# Mutating an antibody Fv against a bacterial ferredoxin family protein

The target, a bacterial ferredoxin family protein: MSEVLSPKVEIVPHLCKSCLRCVEVCKPAVLEVNLQRAFNELGYQWVEYKGEGCTGCGSCFYACPEPGAVIVYKKGTAD

The starting Fv, numbered sequentially along each chain: VH: EVQLQESGAELMKPGASVKISCKATGYTFTKYNIEWIKQRPGHSLEWIGEIRIDDGKTYYNEKVKGKVTFTADASSNTAYMQLSSLTSEDSAVYYCARSYRTYDYWGQGTTLTVSS VL: DIELTQSPATLSVTPGDSVSLSCRASQSVHHMLHWYQQKSHESPRLLIKYLSFRESGIPSRFSGSGSGTDFTLSINSVETEDFGVYFCQQDTTYPLTFGGGTKLDIK

In silico complex, binder last:
């Protein structure tokens, strides 16, 4: 069993198609297109977590049209 | 509140060097890049380059290679741009901006005047 | 380098008019195209990111559209505070580049 320090979100790069709905719905604005301008194998620049400020609300998970691309860690998961 | 505060206006002679500072407050300095943008009066914005604060890597516009140097001090949350061998073509307003892909917060601009 | 060409260079309009500002890229920038507004004597302000997403606090009369190489910023019913210069910017590859700007003037 893991200790939870703070909420976080993870984007699975190879599943992201850069539609940016998760960026739009994230109220604390902690998601952005990856800083390195990298493309996944599908030819999209994926979204990433900026590394702080996530509240664990889950809005990004529900907004994302790609199954499994967004994983939200609310409480109970160590980073 | 995120704020970028640039150093004050500079009046310089040709051939001199100047160092412009950009002090960041209100956010985790190492999580973002700092971009430097030049704007001559009546002209468009010109990207000079960026410094990635987390690892210190720099990317310069080829047009300014050898003219500018970026540095940063994470302990004081301050980025710097040094311009060397000043000419009248360097007279402009210089902005710093915070960046995670987009430039969401800008400094107030530093006016540099290089007078003959 | 990716060149961004904005047109027209100047638009003179009366408040209440609707306008469209064009930005064309010399090669595809995908959706990595952003718009900034600069009012007289001010720093630029981010308006729209990734073609069409308004930054927080930006009025809904601003909208963006386009694809690949052809982009449009639209202002529905221009207000007096909208006068200034508008720049497009690409961030797909280095060097990052701005368009030449479109000045929106009162007529």
């Amino acid at each position: 069993m893991s200790e939870v320090l703070s909420p976080k979100v993870e984007i699975v790069p190879h599943l992201c198609k850069s539609c940016l709905r998760c960026v739009e719905v994230c109220k604390p604005a902690v998601l952005e297109v990856n800083l390195q301008r990298a493309f996944n194998e599908l030819g999209y620049q994926w979204v990433e977590y900026k590394g702080e400020g996530c509240t664990g609300c889950g809005s990004c998970f529900y907004a994302c049209p790609e199954p499994g691309a967004v994983i939200v860690y609310k409480k109970g998961t160590a980073d | 509140e995120v704020q970028l505060q640039e150093s004050g206006a500079e009046l310089m002679k040709p051939g001199a060097s100047v160092k412009i500072s950009c002090k960041a407050t209100g956010y985790t300095f190492t999580k973002y890049n700092i971009e430097w943008i030049k704007q001559r009066p009546g002209h468009s914005l010109e990207w000079i380059g960026e410094i990635r604060i987390d690892d210190g890597k720099t990317y310069y516009n080829e047009k300014v290679k050898g003219k500018v140097t970026f540095t940063a001090d994470a302990s004081s949350n301050t980025a710097y741009m040094q311009l060397s061998s000043l000419t009248s073509e360097d007279s402009a307003v210089y902005y710093c901006a915070r960046s995670y892909r987009t430039y969401d917060y800008w400094g107030q601009g530093t006016t540099l005047t290089v007078s003959s | 380098d990716i060149e961004l060409t904005q047109s027209p260079a100047t638009l003179s309009v009366t408040p209440g008019d609707s306008v469209s500002l064009s930005c064309r890229a010399s090669q595809s920038v995908h959706h990595m195209l952003h718009w900034y507004q600069q009012k007289s004597h001010e720093s630029p302000r981010l308006l729209i990111k990734y073609l069409s997403f308004r930054e927080s606090g930006i009025p809904s009369r601003f909208s963006g559209s386009g694809s690949g190489t052809d982009f449009t910023l639209s202002i529905n019913s221009v207000e007096t505070e909208d006068f200034g210069v508008y720049f497009c910017q690409q961030d797909t590859t280095y060097p990052l580049t701005f368009g030449g700007g479109t000045k929106l003037d009162i007529k």

All structures and binding effects here are computed rather than measured, and may be mistaken.

## 1. Heavy position 28

The first variant changes T to I at heavy position 28, in CDR-H1. Its predicted affinity seems about the same as that of the starting design, our reference. Isoleucine gives up threonine's hydrogen bond to target E52, and light H30 loses touch with target F39. Neither contact appears essential, and the reference stays.

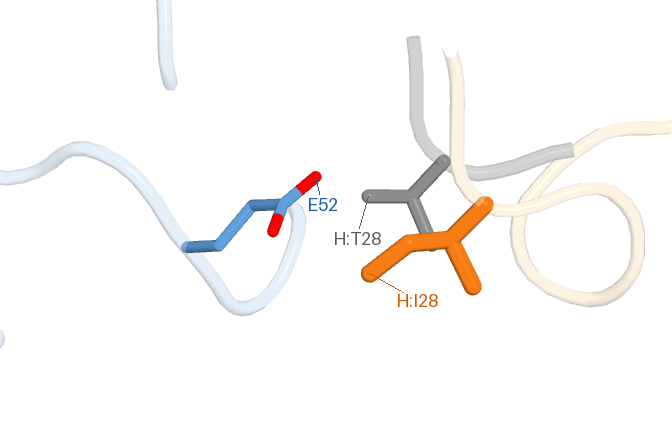
Heavy T to I at position 28 beside target E52, with the old side chain gray, the new one orange and the target blue. Dashes in these pictures mark polar contacts in a single prediction; a bond that most other predictions lack is treated as absent in the text.

## 2. Light position 91

Next comes D to T at light position 91, in CDR-L3. The predicted outcome is a large loss of affinity. D91 hydrogen-bonds to target R37 through its backbone, whereas the variant cannot be reliably placed on the target. Threonine has the same backbone atoms, so aspartate's charge or shape probably matters. D91 is retained.

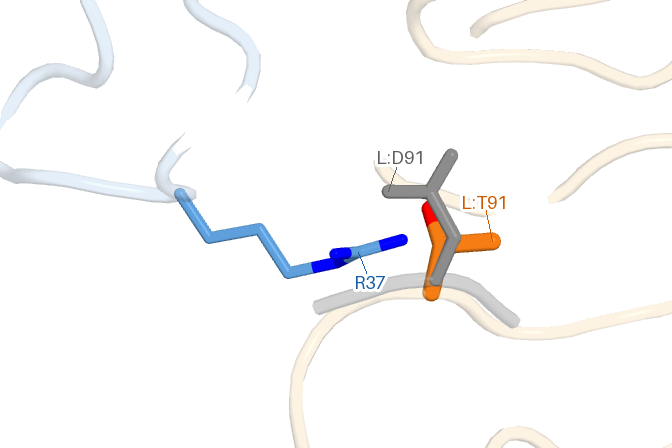
Light T91 near target R37, overlaid on the reference pose.

## 3. Light positions 30, 53 and 91

This variant combines light H to Y at position 30, F to K at position 53 and D to Y at position 91. Its predicted binding outlook is strongly negative. The original residues meet target F39, L20 with E24, and R37, respectively, but no dependable complex emerges for their replacements. Losing D91 could be explanation enough, so the other mutations cannot be judged. None is kept.

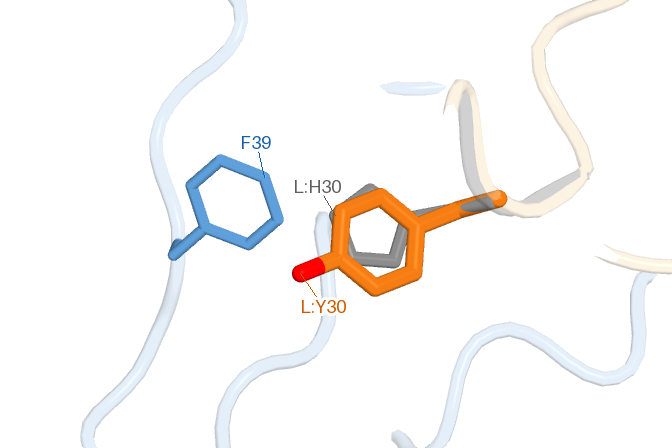
Light Y30 near target F39, overlaid on the reference pose.

## 4. Light position 96

Changing L to Y at light position 96, in CDR-L3, is predicted to be unfavorable. Like leucine, tyrosine rests against target R37, and it adds a hydrogen bond. However, light Y94 loses its hold on that arginine. The larger ring may crowd the site, and L96 stays.

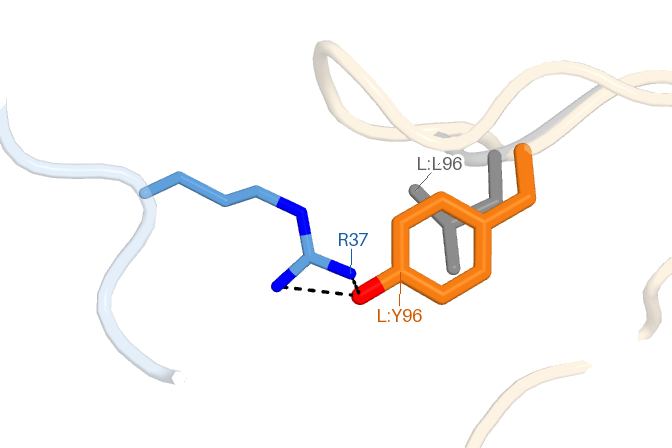
Light L to Y at position 96 beside target R37.

## 5. Light position 53

With F to M at light position 53, in CDR-L2, computed affinity improves over the reference. Methionine preserves the contacts with target L20 and E24 and also reaches V23. Its flexible, nonpolar chain probably follows this helix and adjoining loop better than a rigid ring. This variant becomes the reference.

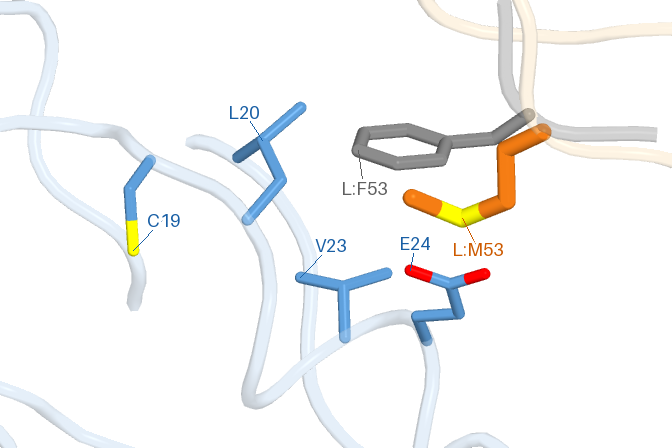
Light F to M at position 53 among target C19, L20, V23 and E24.

## 6. Heavy position 100

The variant with Y to A at heavy position 100, in CDR-H3, is predicted to bind less well than the reference. Tyrosine spans target E32, L35, E48 and K50, hydrogen-bonding to E48. Alanine reaches only E32, and the salt bridge from light K49 to target E32 disappears. A methyl group seems too small for this surface, so it is dropped.

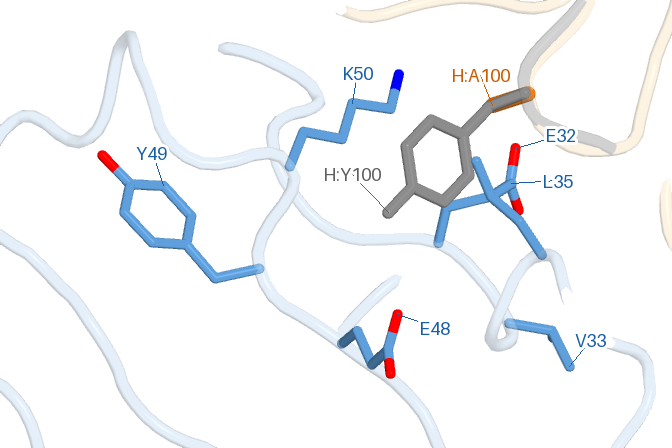
Heavy Y to A at position 100 with target E32, V33, L35, E48, Y49 and K50.

## 7. Light position 50

After Y to M at light position 50, in CDR-L2, modelled affinity appears far lower. Methionine still touches target L20, E32 and V33 but lacks tyrosine's hydrogen bond to E32. Light H31, M32 and K49 also lose their links to target S18, Q45 and E32, respectively. This wider disturbance suggests that tyrosine helps seat the light chain. Y50 remains.

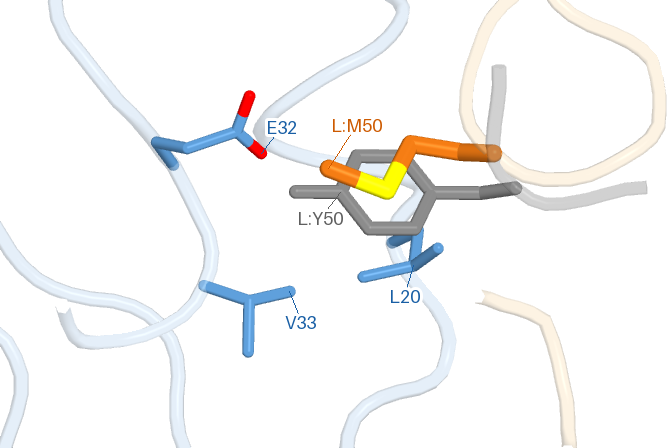
Light Y to M at position 50 against target L20, E32 and V33.

## 8. Light positions 50, 91 and 92

The light mutations here are Y to F at position 50, D to Y at position 91 and T to Q at position 92. The prediction is a steep loss of affinity, and the variant is discarded. Its placement is too uncertain to reveal new contacts. It removes both the hydroxyl that meets target E32 and the aspartate beside R37, while T92 only grazes target R37 and Q45. With D91 gone, the hydroxyl's own value remains unknown.

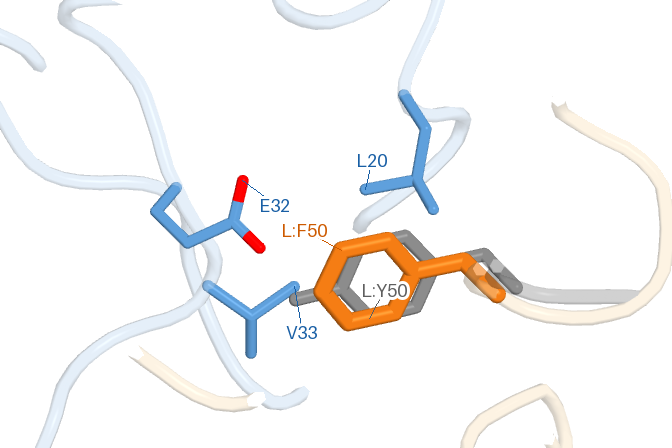
Light F50 near target L20, E32 and V33, overlaid on the reference pose.

## 9. Heavy positions 32 and 100

This variant pairs heavy Y to E at position 32 with Y to W at position 100. The computed binding outlook is negative. Where tyrosine only brushes target K50, glutamate forms a salt bridge. Tryptophan covers target E32, L35 and K50 but loses E48. Elsewhere, heavy R52 and light T92 gain hydrogen bonds, while heavy T28 and light K49 lose polar contacts. The exchange does not single out a cause, and neither mutation is kept.

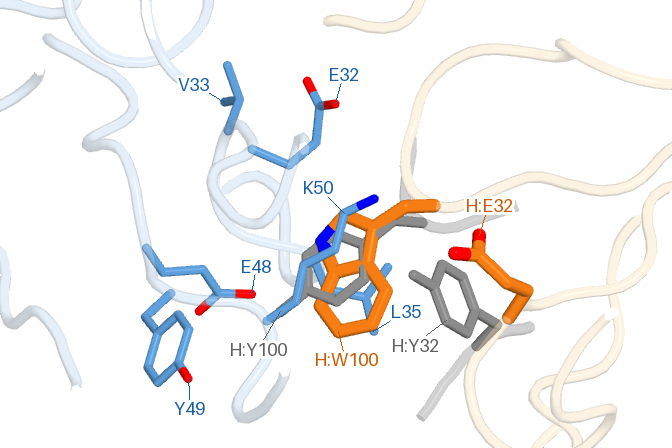
Heavy Y to W at position 100 and Y to E at position 32, with target E32, V33, L35, E48, Y49 and K50.

## 10. Heavy positions 33 and 100, light position 32

Heavy N to F at position 33 and Y to R at position 100 accompany light M to L at position 32. Together they are predicted to be favorable.

Heavy F33 lies against target L35, which asparagine scarcely reaches in the reference. Heavy R100 also touches L35, giving up target E48 but forming a salt bridge with target E32 as light K49 releases it. Light L32 keeps target Q45 and loses V33. Nearby, heavy K31 pairs with target E52, and heavy R52 hydrogen-bonds to the L35 backbone.

Better burial of L35 and charge pairing at E32 plausibly help, though no mutation can be credited alone. All three enter the reference.

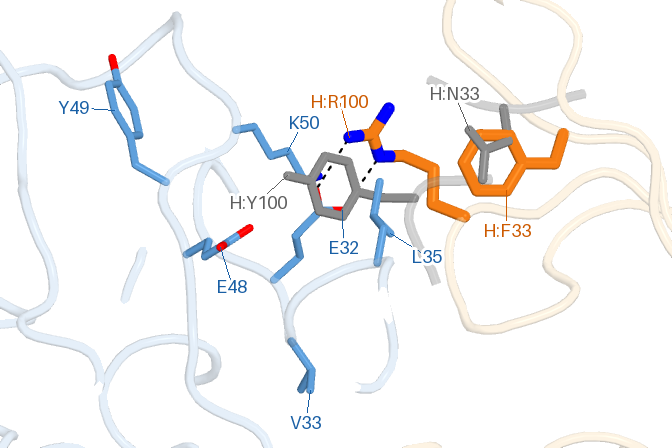
Heavy Y to R at position 100 and N to F at position 33, with target E32, V33, L35, E48, Y49 and K50.

## 11. Light position 94

With Y to L at light position 94, in CDR-L3, computed affinity is on par with the reference. Tyrosine leans on target R37 and hydrogen-bonds to it, whereas leucine hardly reaches it. These contacts seem dispensable here, so their loss may not explain variant 4 either. The reference is unchanged.

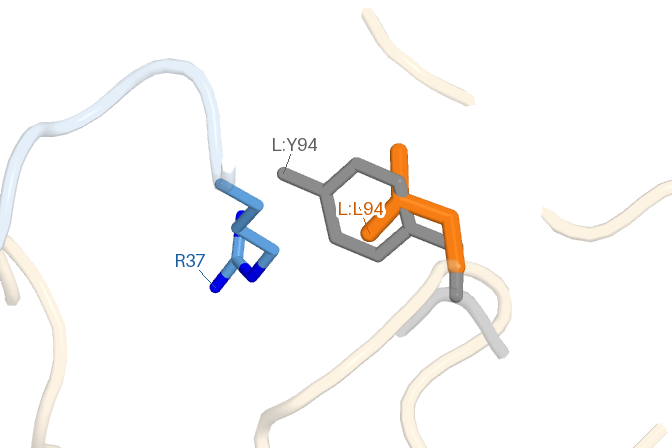
Light Y to L at position 94 beside target R37.

## 12. Heavy position 101, light positions 50 and 93

This variant carries heavy R to S at position 101, with light Y to T at position 50 and T to S at position 93. It is predicted to perform far worse than the reference and is set aside. No trustworthy binding arrangement is found. Heavy R101 normally touches target V33, L35 and R37 and hydrogen-bonds to Q45 and the N34 backbone. Light Y50 covers target L20 and V33, while light T93 only skims R37. Shortening either large residue could account for the loss.

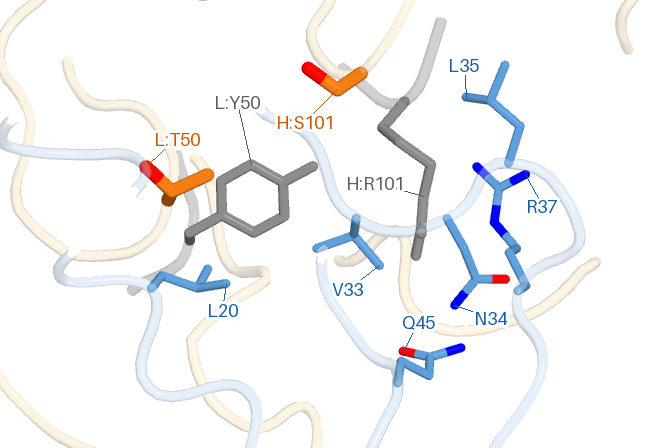
Heavy R to S at position 101 and light Y to T at position 50, with target L20, V33, N34, L35, R37 and Q45.

## 13. Light positions 91, 94 and 96

CDR-L3 receives D to L at position 91, Y to W at position 94 and L to V at position 96. Predicted affinity appears much lower. Light L91 preserves the backbone hydrogen bond to target R37 but not the salt bridge that D91 makes in this reference. Light W94 touches R37 without a hydrogen bond, and V96 largely withdraws. A new salt bridge from heavy E50 to R37 does not make up the difference. The result again suggests a need for D91, without isolating it, and the reference stands.

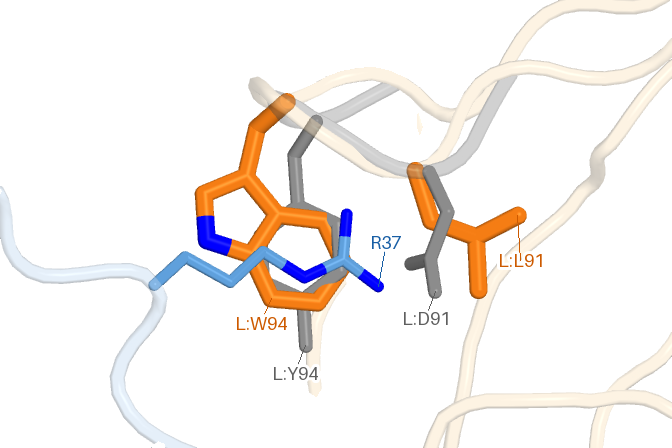
Light D to L at position 91 and Y to W at position 94 around target R37.

## 14. Light positions 31 and 51

Light H to L at position 31 is paired with L to A at position 51. The predicted outcome is a gain of affinity. In CDR-L1, histidine makes only glancing contact with target S18, whereas leucine settles against target C19 and L20. Neighboring light H30 gains a hydrogen bond to the S18 backbone and contact with target Y44. Light position 51 has no lasting contact in either form. Nonpolar packing by L31 is the likelier cause, although A51 may act indirectly. Both are carried forward.

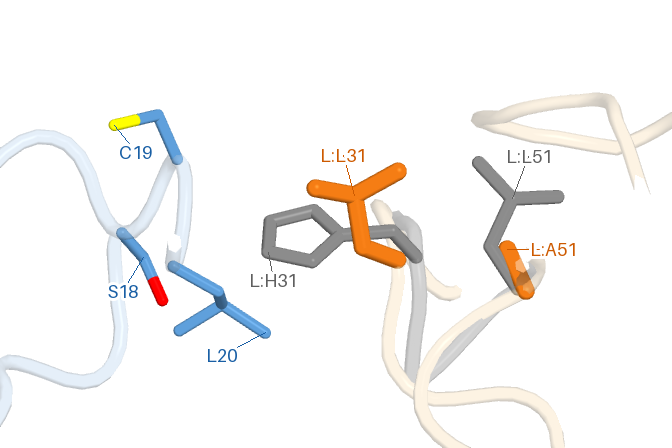
Light H to L at position 31 and L to A at position 51, with target S18, C19 and L20.

## 15. Heavy positions 33 and 100, light position 91

Heavy F to Y at position 33 and R to E at position 100 join light D to M at position 91. The modelled binding outlook is very poor, and the reference is retained. The complex is too uncertain to interpret, but the chemistry suggests several problems. Glutamate would face target E32 with a like charge, methionine cannot form a salt bridge with target R37, and tyrosine brings a hydroxyl toward nonpolar target L35. Their effects cannot be separated.

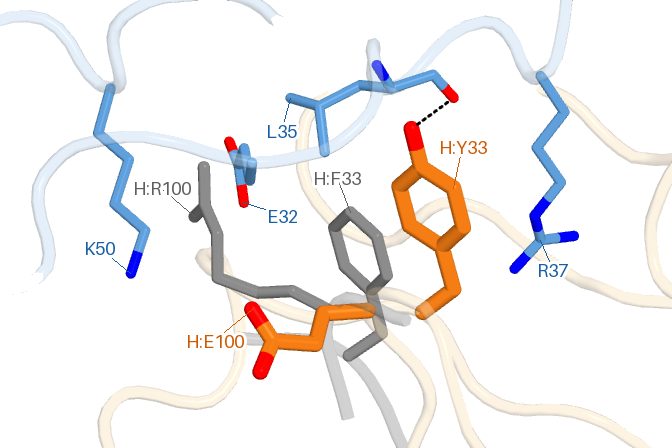
Heavy R to E at position 100 and F to Y at position 33, with target E32, L35, R37 and K50.

## What the target favors

The best design is variant 14: VH: EVQLQESGAELMKPGASVKISCKATGYTFTKYFIEWIKQRPGHSLEWIGEIRIDDGKTYYNEKVKGKVTFTADASSNTAYMQLSSLTSEDSAVYYCARSRRTYDYWGQGTTLTVSS VL: DIELTQSPATLSVTPGDSVSLSCRASQSVHLLLHWYQQKSHESPRLLIKYASMRESGIPSRFSGSGSGTDFTLSINSVETEDFGVYFCQQDTTYPLTFGGGTKLDIK

It carries heavy F33 and R100 with light L31, L32, A51 and M53. Its interface is confidently modelled, and it is predicted to bind far better than the starting design.

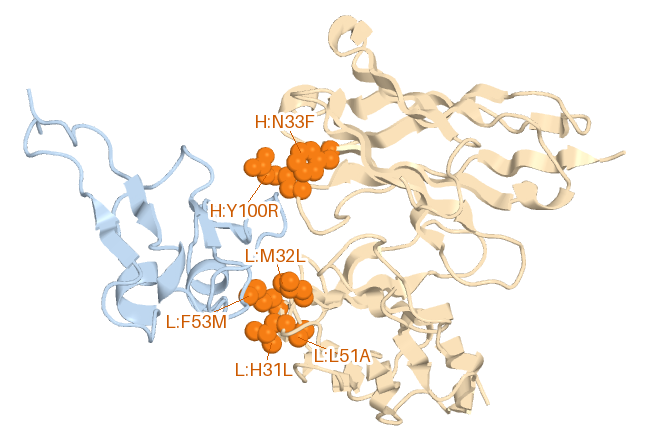
The final complex, with the target pale blue, the binder pale orange and the mutated side chains as orange spheres.

The predictions favor nonpolar side chains around the target's exposed hydrophobic residues: light L31 and M53 over the C19, L20 and V23 patch, and heavy F33 against L35. They also favor complementary charges, with light D91 at target R37 and heavy R100 at target E32. Of these residues, only M53 and D91 are supported by single mutations. Light Y50 is worth preserving over target L20 and V33, as is, less certainly, heavy R101 with its hydrogen bonds across the center of the site.

Heavy position 28 and light position 94 tolerate the aliphatic replacements tried. The predictions argue against replacing light D91 or Y50, shrinking heavy position 100 to alanine, or placing tyrosine at light position 96, despite its added hydrogen bond.